User: The target is glycerol dehydrogenase from Limosilactobacillus.

Target sequence: MAAHTFYNAYVKVIGPQRFTHGEIVALGNLFQVTLENDTALINEIRAYYHRVGLPLSLADLGVTQAEQLNSLAEYMAKPDNVRMQSIFPNITATTIRKTLAKLI

Starting binder sequence: MSIEELAEIVEEEIEKNPKKLLEKIKNYEDLDKHVEEQEKEAKRIAKEKGLSPREIRLLILLYEYILAKGVLDKNQ

Computed backbone of the complex, before any changes:
């Protein structure tokens, strides 16, 4: 599951700030379905997050700068990130960055 | 099932069955180490409830979120 890879990157690159574990994992789940390009599932998850007050964007988690997106993407694309590579073989920092850009 | 109904199922299963997984999880690093066990538990629940492929996907995603919320955030 890519949500854990997103969570790890966020905590290491950005820092947890004032956000809960659940809030960061929740956006990690949205990242995963966005990367998979499952439009119906994306819409359903976003609607649920809106109803219960979970973050819908990287800005909601305090990520607003291009340098932050680049650093997150580079962290997640590391060759030794076995979990990310096993879920998405041949994933690149470019693909991750494009996905993160959809969540601004 | 709606995503809210699926979330309720996960919350109930976690509360009813705080087995070996919950005993191992004390922080987020523990949660990350046990991700495969989380997936197996979510798939077990999905099979028992007879969920569709879409509902299985939602359940797995919700399981990770609800564990983080219910175990790490709520017990701190």
């Amino acid at each position: 599951m890519a949500a854990h890879t997103f969570y790890n990157a966020y905590v290491k690159v950005i820092g947890p700030q004032r956000f809960t574990h659940g809030e960061i994992v929740a956006l990690g789940n949205l990242f995963q379905v966005t990367l998979e390009n499952d439009t119906a599932l994306i819409n359903e998850i976003r609607a649920y997050y809106h109803r219960v007050g979970l973050p819908l964007s990287l800005a909601d988690l305090g990520v607003t700068q291009a340098e932050q997106l680049n650093s997150l993407a580079e962290y997640m694309a590391k060759p030794d990130n076995v979990r990310m590579q096993s879920i998405f073989p041949n994933i690149t920092a470019t693909t991750i960055r494009k996905t993160l850009a959809k969540l601004i | 099932m709606s995503i809210e109904e699926l979330a309720e199922i996960v919350e109930e299963e976690i509360e009813k069955n705080p087995k070996k997984l919950l005993e191992k999880i004390k922080n987020y690093e523990d949660l990350d180490k046990h991700v495969e066990e989380q997936e197996k538990e979510a798939k077990r629940i999905a099979k028992e409830k007879g969920l569709s492929p879409r509902e299985i996907r939602l359940l797995i995603l919700l399981y990770e979120y609800i564990l983080a919320k219910g175990v790490l955030d709520k017990n701190q």

Advisor: Every structure and binding outcome here is predicted, not measured.

User: Would a candidate with Ala7 to Trp and Asp32 to Thr bind better or worse than the starting design?

Advisor: Far worse, by prediction, with no reliable pose. Asp32 hydrogen-bonds to target His4 and pairs with Arg83, while Ala7 grazes target Tyr48. Lost charge or added bulk could be responsible.

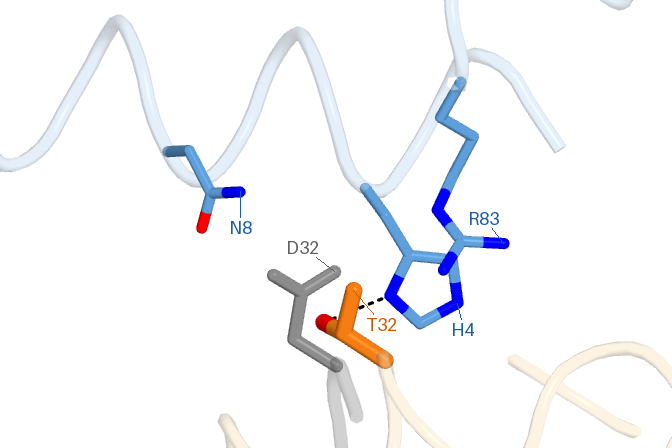
Asp32 to Thr near target His4, Asn8 and Arg83, with old side chain gray, new orange and target blue. Only one of the repeated predictions is pictured each time, with dashes for its possible hydrogen bonds; a bond that most other predictions lack is treated as absent in the text.

User: Is my colleague right that Glu4 to Ala with Ala7 to Glu binds more poorly?

Advisor: Yes, predicted binding is far poorer, and the pose is uncertain. Alanine cannot keep Glu4's salt bridge to target Arg51, and a glutamate at position 7 apparently does not compensate.

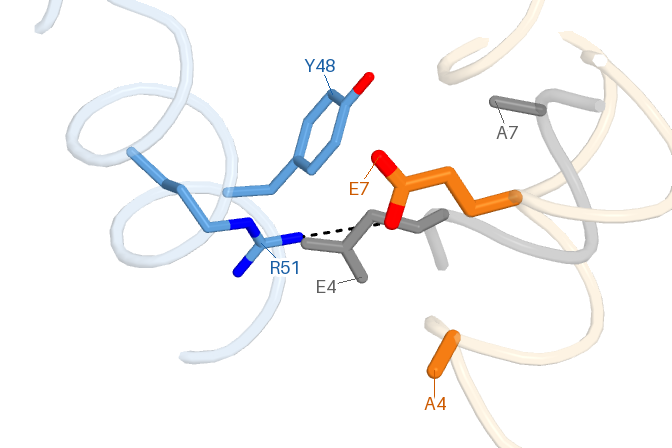
Glu4 to Ala and Ala7 to Glu, with target Tyr48 and Arg51.

User: Is binding enhanced by Leu61 to Asn with Lys69 to Tyr?

Advisor: No, predicted binding is greatly diminished, with no dependable pose. Leu61 rests against target Asn29, while Lys69 only brushes target Gly22. Losing leucine's nonpolar packing may matter, though neither substitution is isolated.

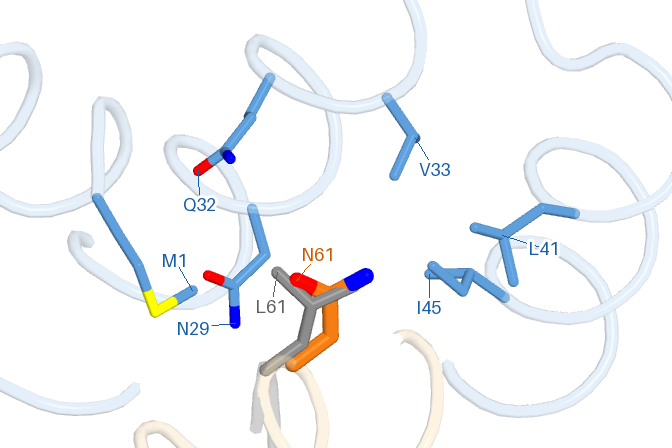
Leu61 to Asn near target Asn29, Val33 and Ile45.

User: Is Glu64 to Ser worse at binding?

Advisor: No, it is predicted to be better, and becomes the running best. Glu64 packs against target Met1 and His4, hydrogen-bonding to the latter; serine only skims Met1 and Val25. Binder Gln76 gains contact with target His21. Perhaps a smaller side chain lets the helix settle more comfortably.

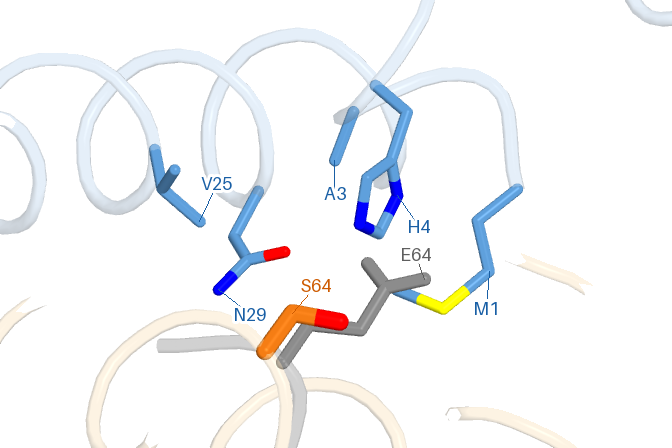
Glu64 to Ser near target Met1, His4 and Val25.

User: Hypothetically, would Asp32 to Tyr with Ser64 to Asp make binding worse or better?

Advisor: Worse, in the model. Tyr32 lies against target His4, Asn8 and Arg83 but gives up the Arg83 salt bridge. Asp64 returns an acid beside target Met1 and His4. Either could outweigh the added packing.

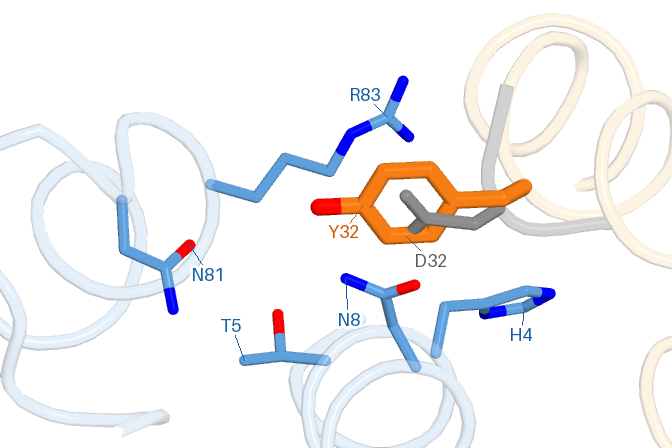
Asp32 to Tyr near target His4, Asn8 and Arg83.

User: Would Asp73 to Phe bind better or worse than the running best?

Advisor: Worse, as predicted. Asp73 hydrogen-bonds to target Thr20 and His21 and to the backbone of His21 and Gly22, where a helix begins. Phenylalanine cannot accept those bonds and finds no lasting contact.

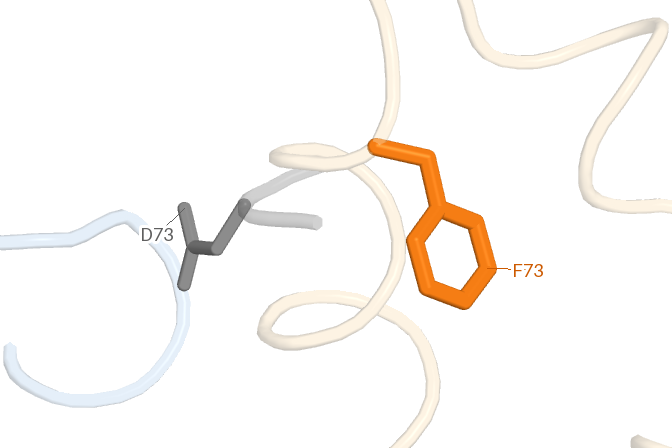
Asp73 to Phe, old binder overlaid on the new pose, with no target residue near enough to draw.

User: My colleague expects Ile3 to Tyr with Tyr65 to Phe to bind more poorly. Do you agree?

Advisor: Yes, far more poorly by prediction, without a trustworthy pose. Ile3 packs against target Tyr48, and Tyr65 against target Gly22 and Leu54. Crowding at the first site or the missing hydroxyl at the second might explain it.

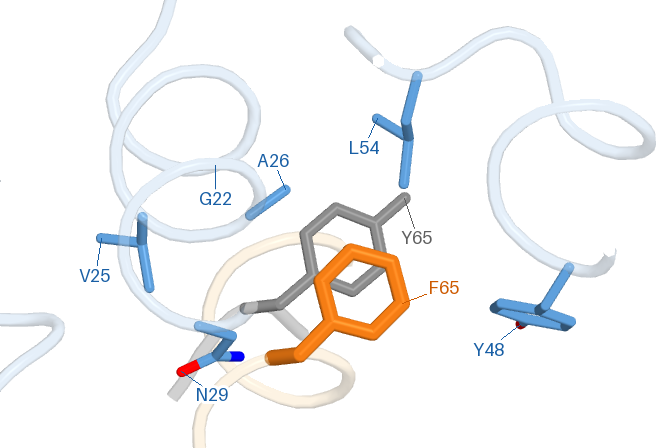
Tyr65 to Phe near target Gly22, Ala26 and Leu54.

User: Does Glu4 to Lys enhance binding?

Advisor: No, predicted binding is diminished. The salt bridge to target Arg51 disappears, and packing on Tyr48 fades to a touch. Arg51 probably repels the new positive charge.

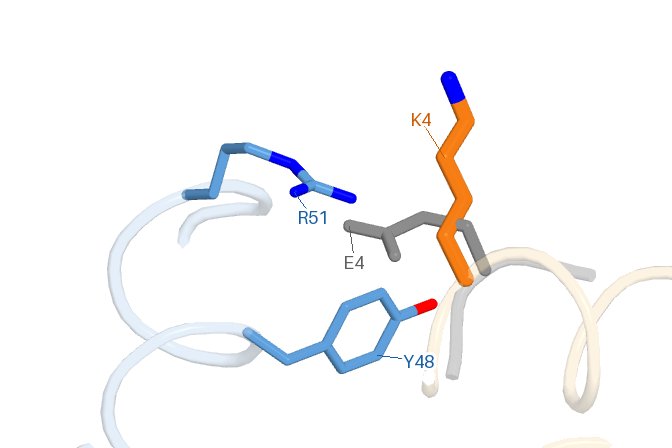
Glu4 to Lys beside target Tyr48 and Arg51.

User: Is Leu61 to Thr with Leu72 to His worse than the running best?

Advisor: Yes, it is predicted to be much worse, with no settled pose. The leucines cover target Asn29 and His21 respectively. Polar replacements may pack less well, though the blame cannot be divided.

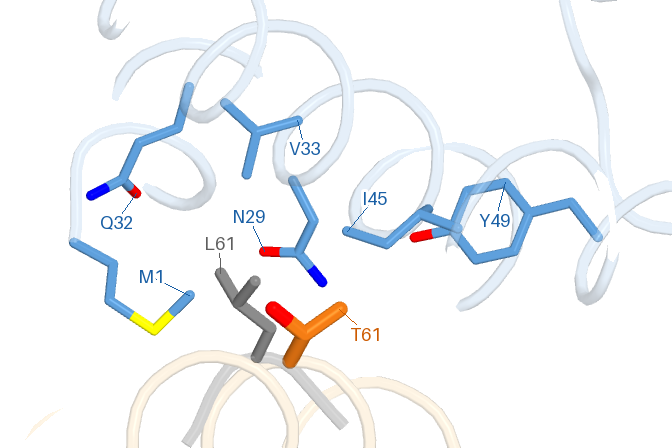
Leu61 to Thr near target Asn29, Val33 and Ile45.

User: Would Asp73 to Glu make binding worse or better?

Advisor: Worse, the model suggests. Glutamate keeps the charge but loses the hydrogen bonds around target Thr20, His21 and Gly22. Together with the phenylalanine result, this suggests the site needs aspartate's short reach as well as its carboxylate.

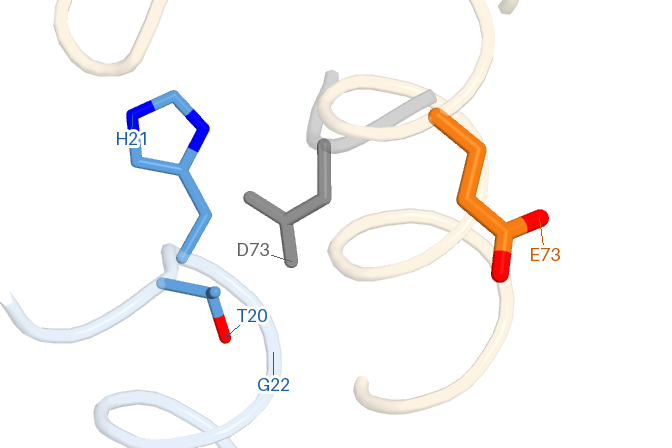
Asp73 to Glu beside target Thr20, His21 and Gly22.

User: Would the binder's Glu36 to Leu bind better or worse?

Advisor: Neither; the prediction is about the same, so the running best stands. The glutamate only grazes target Arg83 and leucine makes no consistent contact, so little seems at stake.

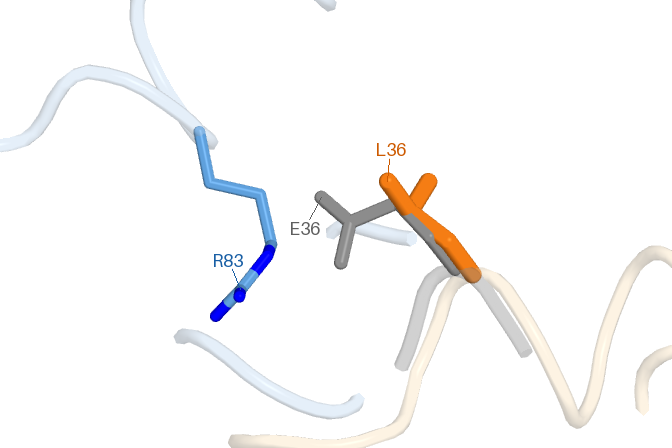
Glu36 to Leu near target Arg83.

User: Is it true, as my colleague thinks, that Arg57 to Phe with Leu61 to Phe binds more poorly?

Advisor: Yes, predicted binding is far weaker. Phe61 spreads beyond target Asn29 to Met1, Gln32, Val33 and Ile45. Phe57 still meets target Leu41 but loses the salt bridge to target Glu36. That loss, or crowding by the rings, may outweigh the broader contact.

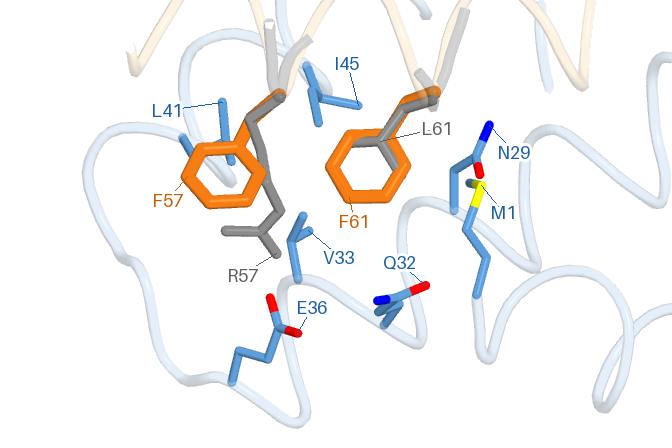
Arg57 to Phe and Leu61 to Phe near target Asn29, Glu36 and Leu41.

User: Is binding enhanced by Tyr28 to Phe with Arg57 to Glu?

Advisor: No, it drops sharply in the prediction, leaving no credible pose. Tyr28, which leans on target Tyr7, loses its hydroxyl. Glu57 would face target Glu36 with like charge, a plausible but unisolated cause.

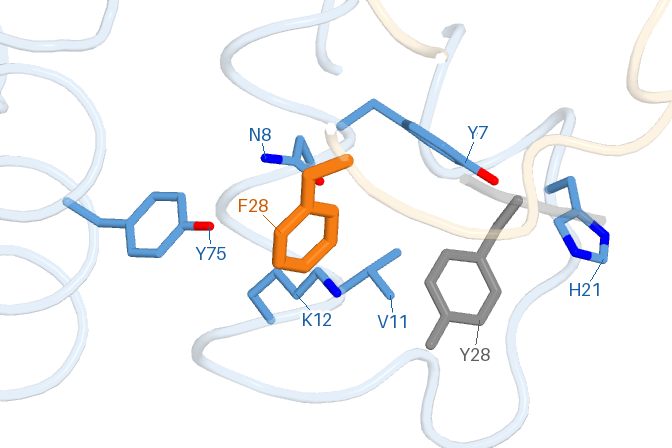
Tyr28 to Phe, overlaid on the earlier pose, near target Tyr7, Asn8 and His21.

User: Is Glu39 to Lys with Arg57 to Lys worse at binding?

Advisor: No, it is predicted to be better, and both join Ser64 in the running best. Lys57 pairs with target Asp38 as well as Glu36, and keeps touching Leu41. Lys39 brushes target Met1, where Glu39 had no stable contact. The extra charge pairing may help, but the credit cannot be assigned.

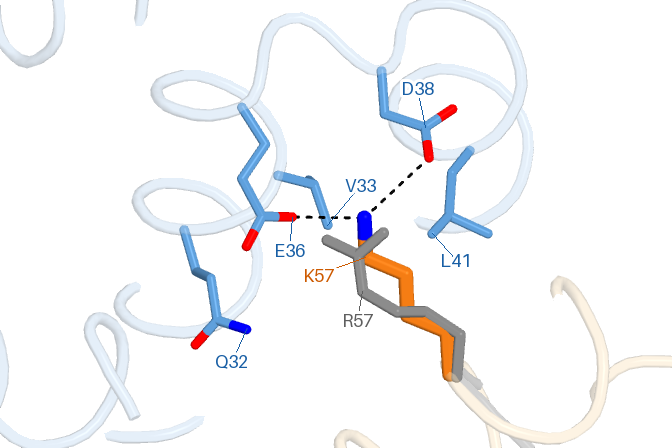
Arg57 to Lys near target Glu36, Asp38 and Leu41.

User: Hypothetically, would Asp32 to Glu with Tyr65 to Ile make binding worse or better?

Advisor: Worse, by prediction. Glu32 preserves the bonds to target His4 and Arg83. Ile65 keeps target Ala26 but trades Gly22 and Leu54 for Asn29 and Tyr49, which makes the lost ring the likelier cause.

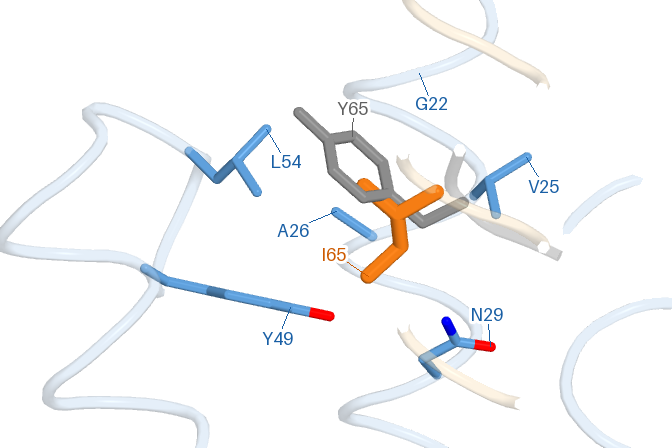
Tyr65 to Ile near target Gly22, Ala26, Asn29 and Leu54.

User: Would Asp32 to Glu with Ile66 to Phe bind better or worse?

Advisor: Better, in the model, and both enter the running best. Glu32 keeps the salt bridge to target Arg83 and packs against His4, without the hydrogen bond. Phe66 just reaches target Tyr48, whereas Ile66 had no regular contact. Binder Tyr28 and Lys39 gain packing on target Val25 and Met1 respectively. These small shifts do not clearly explain the gain.

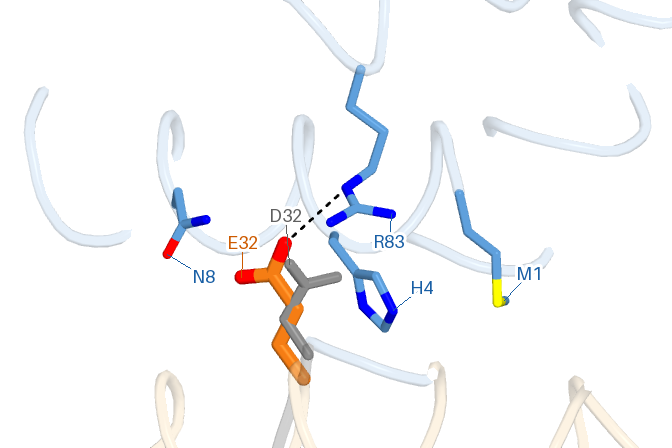
Asp32 to Glu near target His4 and Arg83.

User: My colleague thinks Ile3 to Glu with Lys57 to Arg binds more poorly. Is that so?

Advisor: Yes, far more poorly by prediction, and the pose is unresolved. Ile3 sits on target Ile45 and Tyr48, a nonpolar patch ill suited to charge. Earlier designs dock with Arg57, so suspicion falls mainly on Glu3.

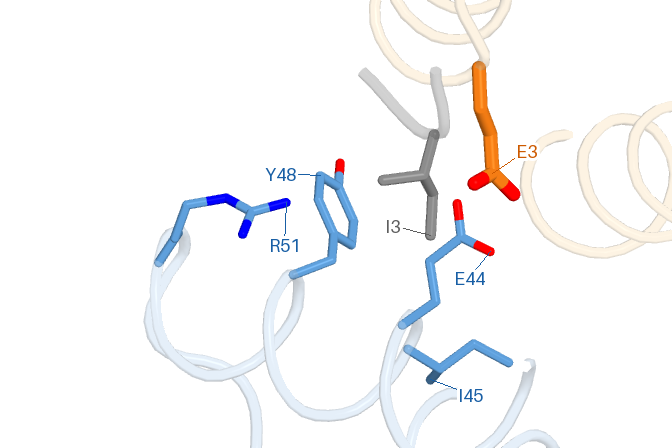
Ile3 to Glu, overlaid on the earlier pose, near target Ile45 and Tyr48.

User: Is binding enhanced by Lys39 to Phe?

Advisor: No, predicted binding is greatly diminished. Both side chains pack against target Met1, so the contacts do not explain the drop.

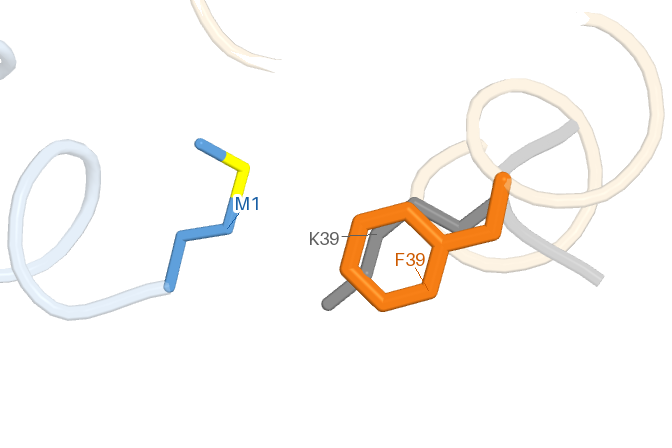
Lys39 to Phe beside target Met1.

User: Is Glu4 to Gln with Val35 to Gly worse than the running best?

Advisor: Yes, it is predicted to be worse. Neutral Gln4 only skims target Tyr48 and Arg51, losing the salt bridge. Gly35 gives up most of valine's packing on target His4 and may loosen its helix. Binder Glu32 also loses its pairing with target Arg83.

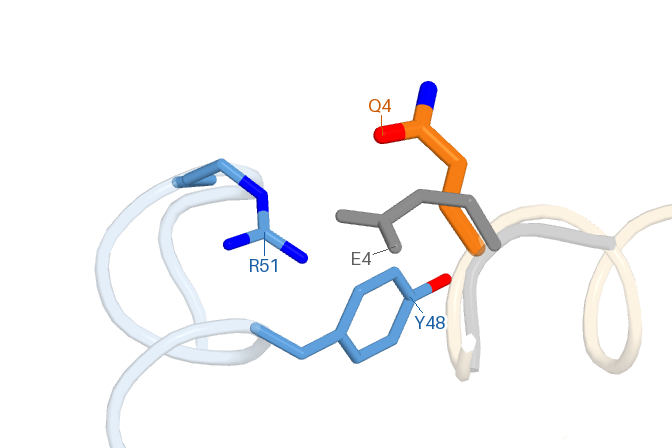
Glu4 to Gln beside target Tyr48 and Arg51.

User: Which design is best overall, and what does this target want?

Advisor: The best combines Asp32 to Glu, Glu39 to Lys, Arg57 to Lys, Glu64 to Ser and Ile66 to Phe. It is predicted to bind far better than the start, with a confidently modelled interface.

Final sequence: MSIEELAEIVEEEIEKNPKKLLEKIKNYEDLEKHVEEQKKEAKRIAKEKGLSPREIKLLILLYSYFLAKGVLDKNQ

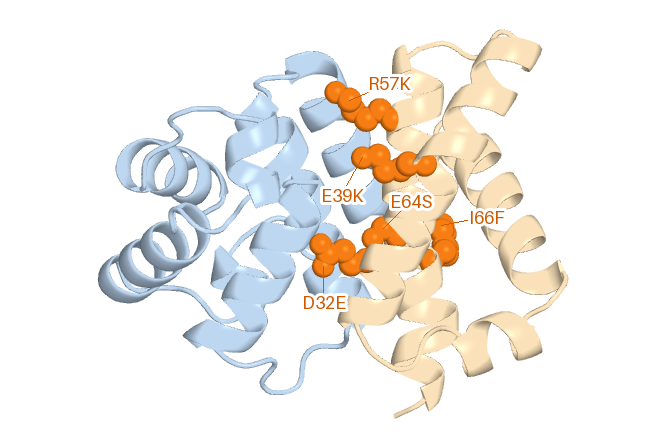
The final complex, target pale blue and binder pale orange, with changed side chains as orange spheres.

The predictions favor matched charges: binder Glu4 against target Arg51, an acid at 32 against target Arg83, and a base at 57, here lysine, against target Glu36 and Asp38. Binder Asp73 suits the helix start around target His21 and Gly22, and small serine is preferred to glutamate at 64.

For packing, they favor Ile3 on target Ile45 and Tyr48, Leu61 on target Asn29, Tyr65 on target Gly22, Ala26 and Leu54, and Tyr28 and Val35 around target His4, though these preferences come from paired substitutions.

They argue against reversing the charge at 4, replacing Asp73 even with glutamate, or putting phenylalanine at 39. More tentatively, they discourage polar residues at 3 and 61, and bulk that adds contact at the expense of a salt bridge.